Designing a nanobody against ribonuclease P protein component 2

A tyrosine on a helix, with a phenylalanine and a tryptophan nearby and charged residues around them, marked the binding site on the target, ribonuclease P protein component 2 from a Candidatus Bathyarchaeota archaeon. The binder was a nanobody (VHH). All structures and effects on binding described here were computed by structure prediction, and none was measured in a laboratory.

Target sequence: MCDKEGGGLPRRVRRRYIAVKIDSNQAIKKEEVFYAIWDSILKMFGEYGASQTDLRLIDYDSENRQAILRCSHDALPLVKASIPCVTRIGGGAAAIHIQLVSGTLNSLRRKLTKQTKKSNSAMPR

Starting nanobody: QLQLVESGGGLVQAGGSMRLSCAASRNPNLVFAGWHRQAPGKQRELVAKILSGKIDYADSVKGRFTISRDNTKNTVYLQMNSLKVEDTAVYYCAAVPEDDQRMYWGQGTQVTVSS

Residues are numbered sequentially along each chain, without an antibody numbering scheme. In the starting model, the target's Tyr35 was surrounded by binder residues from all three loops: Phe32 of CDR1, Lys49 and Leu51 of CDR2, and Met103 of CDR3. The target's Glu31 met CDR1 and CDR2, while its Trp38 and Glu47 met the framework. Each candidate was made from the baseline, the best design so far, and compared with it.

1. Tyrosine in place of the binder's Phe32, tryptophan in place of Leu51 and methionine in place of Val96 together made predicted affinity fall sharply. Phe32 had rested on the target's Tyr35, Leu51 had spanned its Glu31, Glu32 and Tyr35, and Val96 in CDR3 had grazed its Phe34. The candidate could not be placed reliably on the target. Three larger side chains may have crowded the helix, but no single mutation could be blamed, and the starting design remained the baseline.

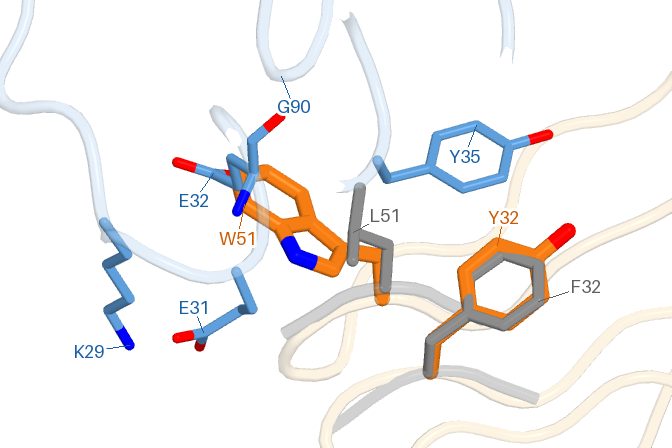
Tryptophan in place of Leu51 and tyrosine in place of Phe32 are overlaid near target Glu31, Glu32 and Tyr35, with old side chains gray, new ones orange and target residues blue. Dashes in these pictures mark polar contacts in a single prediction; the text counts only contacts that most of the models share.

2. Lysine in place of Val31, in CDR1, was predicted to be beneficial. Like the valine, it lay against the target's Glu31, and no salt bridge appeared despite the opposite charges. The new contacts arose in CDR3, where the binder's Gln101 settled against the target's strand residue Leu57 and formed a hydrogen bond between the two backbones. The benefit may therefore have been indirect. Lys31 was carried forward.

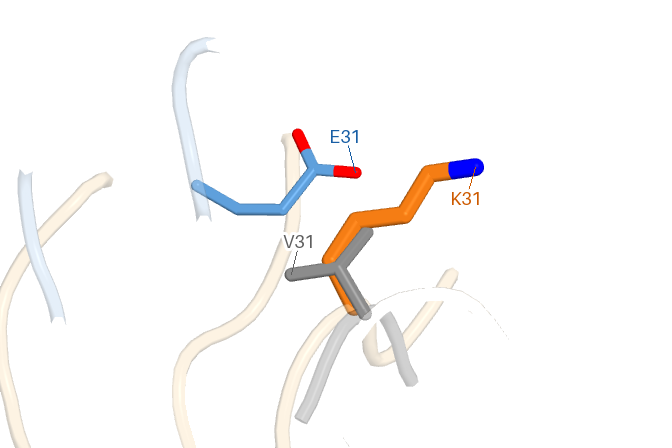
Lysine in place of Val31 is shown beside target Glu31.

3. With isoleucine in place of Gln101, in CDR3, predicted affinity rose greatly. The isoleucine preserved the backbone hydrogen bond and packing with the target's Leu57, and also nestled against its Lys30 and Phe34. A branched hydrocarbon probably suited this surface, made of a leucine, an aromatic ring and the aliphatic stem of a lysine, better than a polar amide did. The design with Lys31 and Ile101 became the baseline.

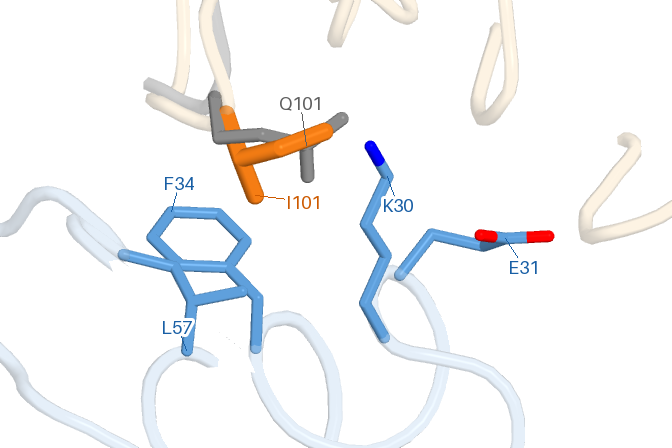
Isoleucine in place of Gln101 is shown with target Lys30, Glu31, Phe34 and Leu57.

4. Aspartate in place of Glu98, in CDR3, was expected to hurt binding badly. The backbone of Glu98 had formed a hydrogen bond to the target's Lys30, whereas the aspartate made no stable contact and the nanobody shifted on the target. The charge was unchanged and the lost bond had belonged to the backbone, so the contacts did not readily explain why a slightly shorter side chain cost so much. The candidate was set aside.

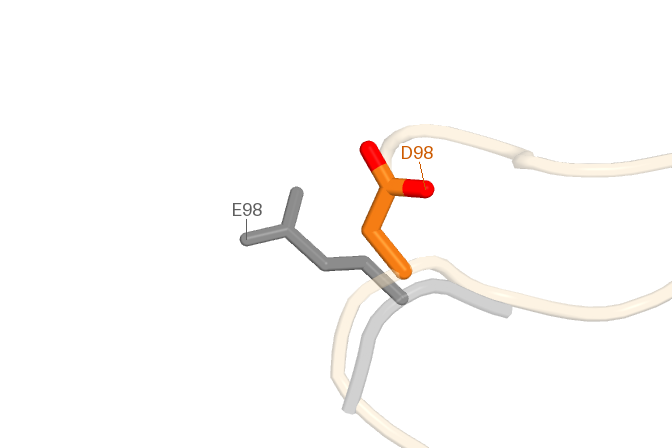
Aspartate in place of Glu98 is shown in an overlay of the two binders.

5. Tyrosine in place of the binder's Phe32, this time alone, was predicted to be strongly deleterious. The phenylalanine ring had lain against the target's Tyr35, and with one added hydroxyl the model no longer found a dependable binding position. The hydroxyl may have lacked room or a hydrogen-bonding partner at that spot. Phe32 was retained.

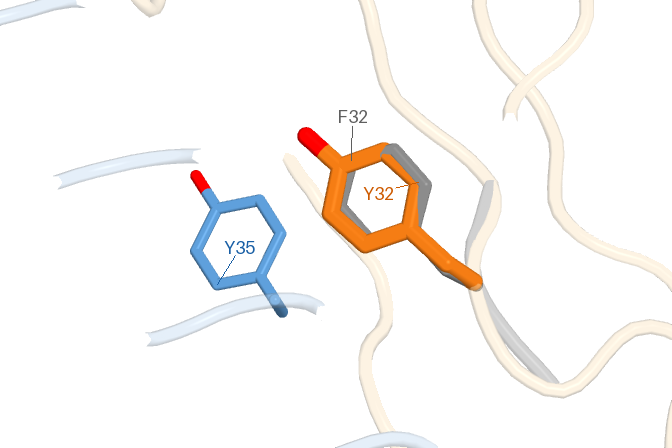
Tyrosine in place of Phe32 is overlaid beside target Tyr35.

6. Glycine in place of Asp100, in CDR3, decreased predicted affinity steeply. The aspartate had formed a salt bridge with Arg56 on the target's strand, and without it the nanobody's placement became uncertain. Glycine removes the charge and also makes a backbone more flexible, so either effect could have contributed. The baseline was unchanged.

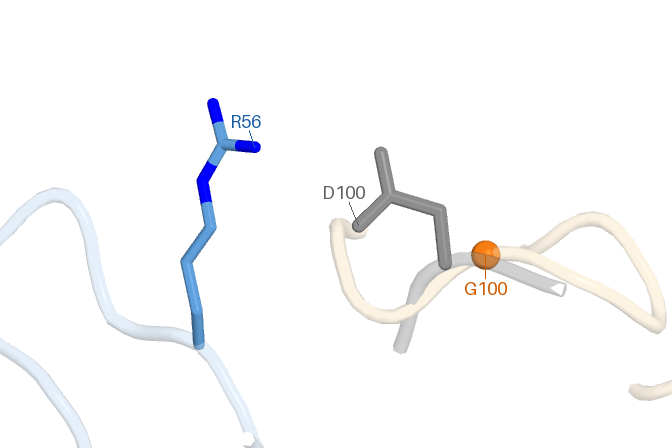
Glycine in place of Asp100 is shown with target Arg56.

7. Predicted affinity also fell far with threonine in place of the binder's Asp100. Again no trustworthy complex emerged. Threonine is polar and lacks the flexibility of glycine, but it cannot form a salt bridge with the target's Arg56 either. Loss of the negative charge was thus the simplest explanation for both results, and Asp100 stayed.

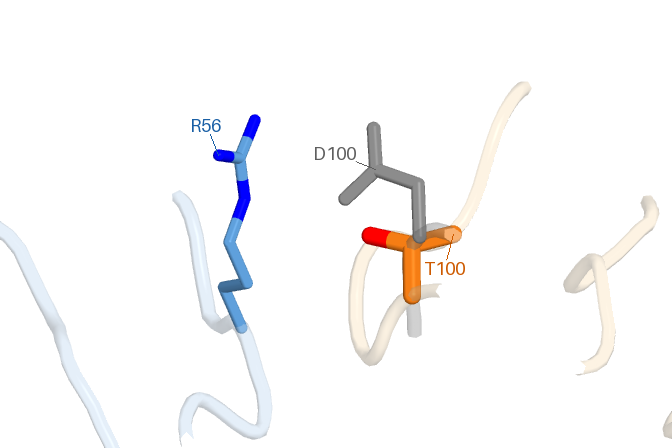
Threonine in place of Asp100 is overlaid near target Arg56.

8. Tyrosine in place of the binder's Phe32, lysine in place of Ser52 and lysine in place of Arg102 were together expected to hurt severely. In the baseline, Phe32 had touched the target's Tyr35, Ser52 had hydrogen-bonded to its Glu31, and Arg102 had formed a salt bridge with its Asp54. The candidate was modelled in a different position, with Tyr32 against target Phe45, Lys52 paired with target Asp74, and Lys102 just brushing target Pro77. The new salt bridge evidently did not make up for the original interface, and none of the mutations was kept.

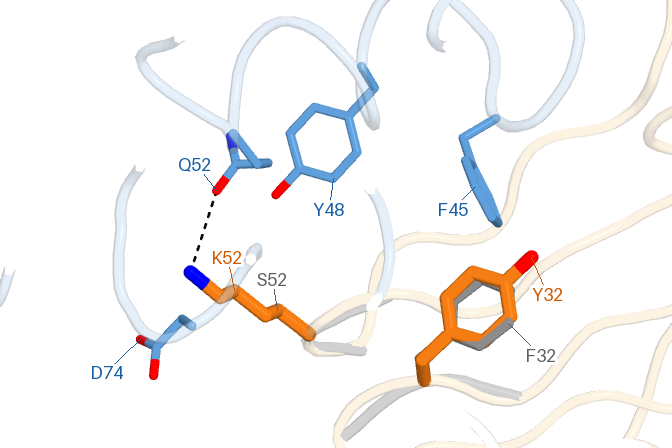
Lysine in place of Ser52 and tyrosine in place of Phe32 are overlaid near target Phe45, Tyr48, Gln52 and Asp74.

9. Tyrosine in place of Arg102, in CDR3, brought a large decrease in predicted affinity. The arginine had lain against the target's Arg56, a seemingly awkward meeting of like charges, while forming its salt bridge with the target's Asp54. The tyrosine candidate had no well-defined binding mode. Arginines can stack when a nearby carboxylate offsets their charge, so the attraction may have outweighed the repulsion. Arg102 remained.

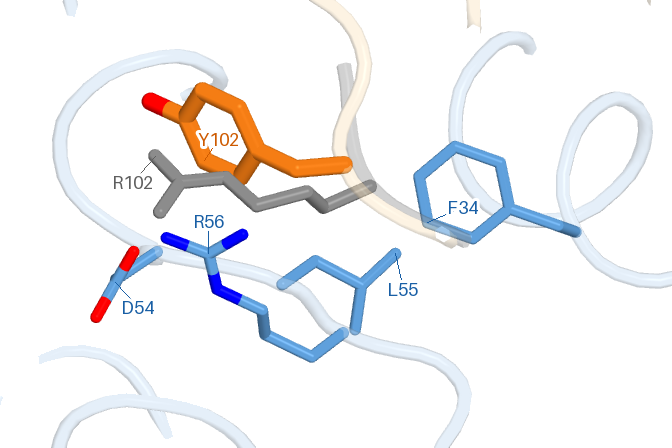
Tyrosine in place of Arg102 is shown with target Phe34, Asp54, Leu55 and Arg56.

10. Tyrosine in place of the binder's Ile101 was predicted to be roughly neutral. It maintained the packing with the target's Lys30, Phe34 and Leu57 and the backbone bond to Leu57. It also reached the target's Glu31, hydrogen-bonding to both its side chain and its backbone. However, the binder's Met103 lost contact with target Phe34. That loss, or the cost of removing water from polar groups, may have cancelled the gains. The baseline kept Ile101.

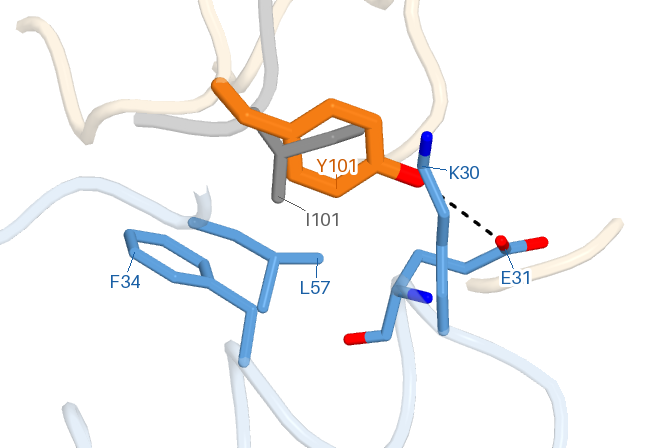
Tyrosine in place of Ile101 is shown with target Lys30, Glu31, Phe34 and Leu57.

11. With threonine in place of the binder's Lys31, tyrosine in place of Phe32 and histidine in place of Arg102, predicted affinity fell heavily. The nanobody took up a different position, in which Tyr32 lay against the target's Phe45 and Leu78 instead of Tyr35. Thr31 and His102 found no consistent partners, whereas Lys31 had touched target Glu31 and Arg102 had engaged target Asp54 and Arg56. Tyr32 alone had already been costly, so the share of the other two mutations was unknown. All three were discarded.

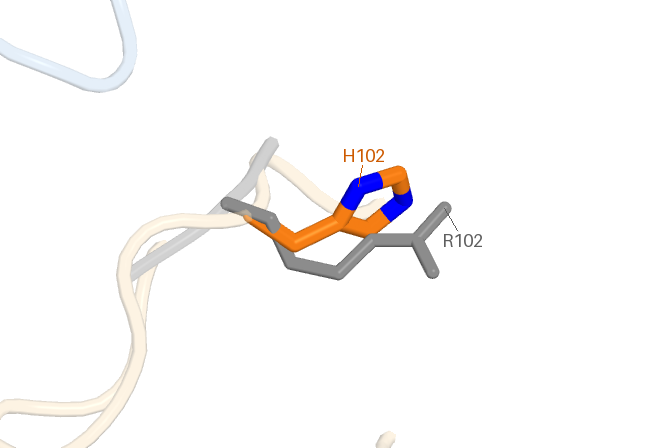
Histidine in place of Arg102 is shown in an overlay of the two binders.

12. Arginine in place of Ser52, in CDR2, was predicted to be highly deleterious. The serine had donated a hydrogen bond to the target's Glu31. Although arginine is complementary in charge to glutamate, the candidate could not be positioned with any certainty. A short side chain probably fitted this close approach to the helix better than a long one, and Ser52 was kept.

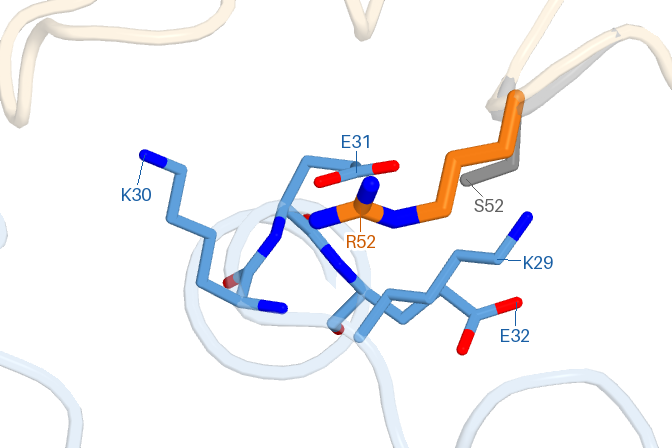
Arginine in place of Ser52 is overlaid near target Lys29, Lys30, Glu31 and Glu32.

13. Lysine in place of Leu51, in CDR2, lowered predicted affinity greatly. The leucine had covered the target's Glu31, Glu32 and Tyr35, while the lysine gave no reliable complex. Despite the two acidic neighbours, this position seemed to depend on nonpolar contact with their carbon stems and the tyrosine ring. The baseline stood.

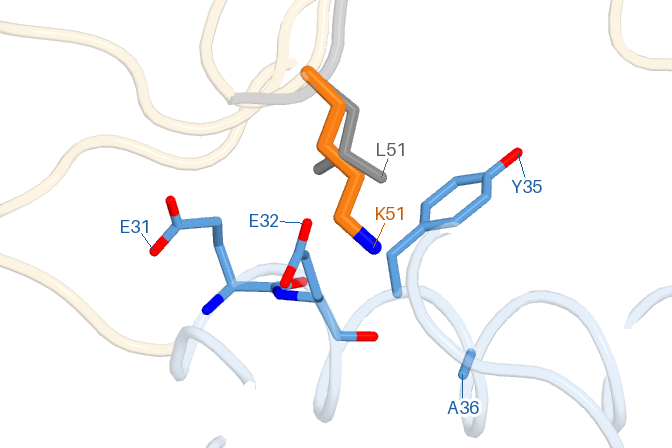
Lysine in place of Leu51 is overlaid near target Glu31, Glu32, Tyr35 and Ala36.

14. Phenylalanine in place of Met103, in CDR3, was expected to hurt a great deal. The methionine had fitted among the target's three aromatic residues, Phe34, Tyr35 and Trp38, and its replacement left the binding position unresolved. A rigid ring may have been unable to follow a surface to which a slender, flexible chain could adapt. The mutation was dropped.

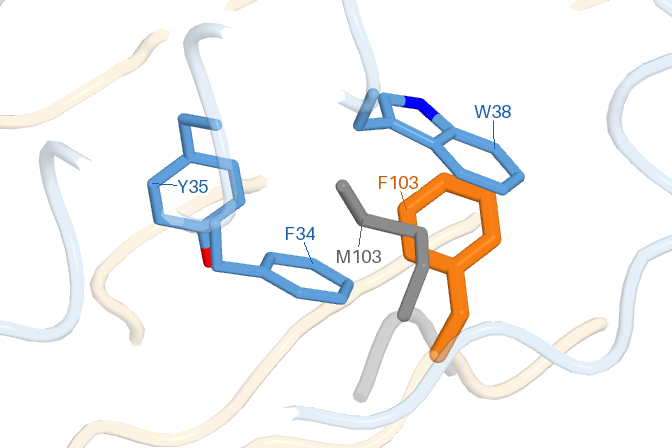
Phenylalanine in place of Met103 is shown with target Phe34, Tyr35 and Trp38.

15. Isoleucine in place of the binder's Met103 likewise caused a steep fall in predicted affinity. No convincing fit against the target's aromatic cluster was found. Isoleucine is hydrophobic and close to methionine in size, but it branches next to the backbone. The two replacements together suggested that shape and flexibility mattered here, perhaps along with the favorable contact of sulfur with aromatic rings. Met103 stayed.

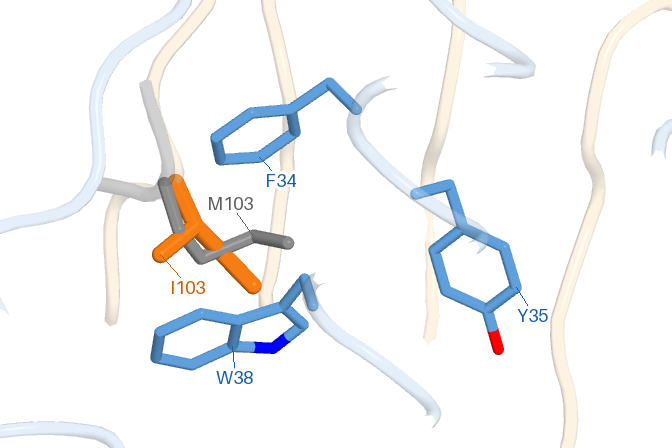
Isoleucine in place of Met103 is shown with target Phe34, Tyr35 and Trp38.

16. With valine in place of the binder's Lys31, methionine in place of Ala33 and aspartate in place of Glu98, predicted affinity increased. Val31 restored the starting residue and still lay against the target's Glu31. Position 33, in CDR1, made no lasting contact with the target before or after. Asp98 kept the backbone hydrogen bond to the target's Lys30 and added a salt bridge to it. That bridge was a plausible contributor, yet the same aspartate alone had been strongly deleterious in candidate 4. Its effect apparently depended on one or both CDR1 mutations, perhaps through the way the loops sat together. All three entered the baseline as a set.

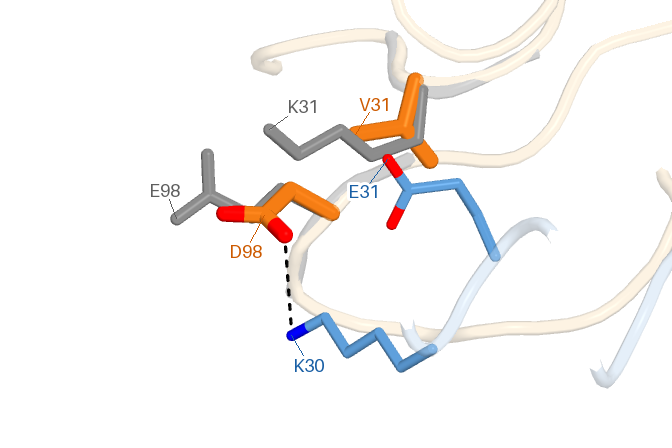
Aspartate in place of Glu98 and valine in place of Lys31 are shown with target Lys30 and Glu31.

17. Phenylalanine in place of Lys49, in CDR2, was predicted to be severely deleterious. The lysine had lain against the target's Tyr35, and the candidate had no dependable placement. Lysine can meet an aromatic ring with both its flexible carbon chain and its positive charge, and a broad, neutral ring may have been a poor substitute. Lys49 was retained.

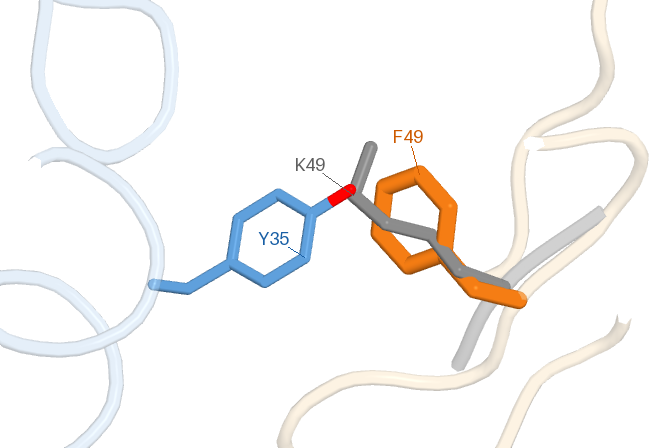
Phenylalanine in place of Lys49 is overlaid beside target Tyr35.

18. Arginine in place of the binder's Ser52, arginine in place of Asp98 and leucine in place of Asp100 decreased predicted affinity sharply. The original residues had supplied, respectively, a hydrogen bond to the target's Glu31 and salt bridges to its Lys30 and Arg56. No credible complex was obtained. Removing two acids that faced basic residues was probably unfavorable, but Arg52 alone had been damaging on an earlier baseline, and the effects could not be separated. The candidate was not kept.

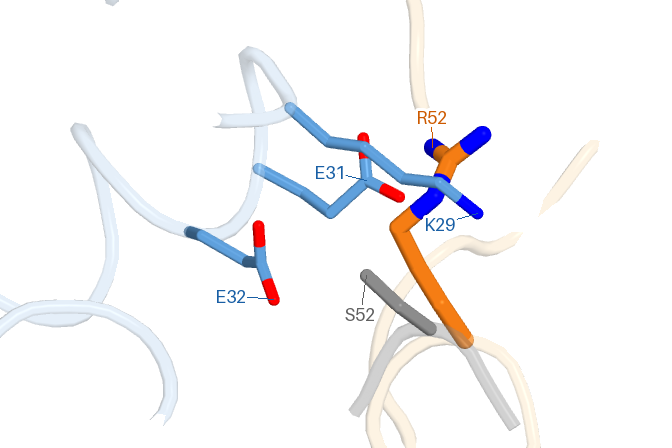
Arginine in place of Ser52 is overlaid near target Lys29, Glu31 and Glu32.

The best design overall was candidate 16, which differed from the start by Met33, Asp98 and Ile101. Its interface was modelled with confidence, and its predicted affinity was far above that of the starting nanobody.

Final nanobody: QLQLVESGGGLVQAGGSMRLSCAASRNPNLVFMGWHRQAPGKQRELVAKILSGKIDYADSVKGRFTISRDNTKNTVYLQMNSLKVEDTAVYYCAAVPDDDIRMYWGQGTQVTVSS

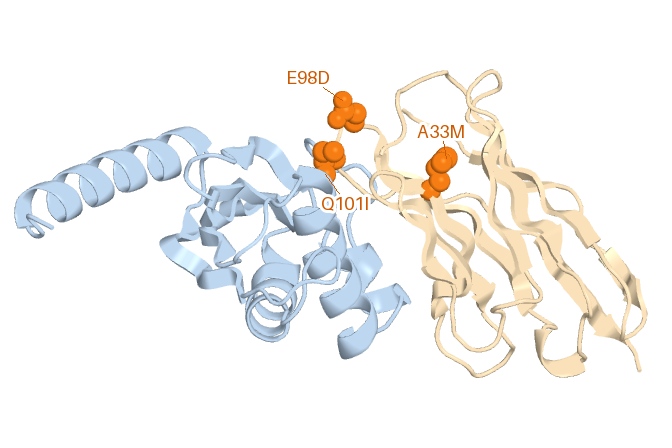
The whole final complex is shown with the target pale blue, the binder pale orange and the side chains that differ from the start as orange spheres.

The predictions favored a binder that fitted closely around the target's aromatic helix. The binder's Phe32, Lys49, Leu51 and flexible Met103 enclosed target Tyr35, while Met103, His36 and Trp105 covered target Trp38. The largest gain came from a hydrophobic side chain at binder position 101, lying against target Lys30, Phe34 and Leu57 with its backbone bonded to the strand. Isoleucine and tyrosine served about equally there.

Around this core, the predictions favored a small hydrogen-bonding serine at binder position 52 for target Glu31, an acid at 100 for target Arg56, and an arginine at 102 for target Asp54. The binder's Asp98 paired with target Lys30 only in the company of Val31 and Met33, and the salt bridge from framework Arg44 to target Glu47 was never varied. The mutations to avoid were a hydroxyl on the ring at 32, a phenyl ring at 49, long basic side chains at 51 or 52, rigid or branched ones at 103, and removal of the charge at 100 or 102.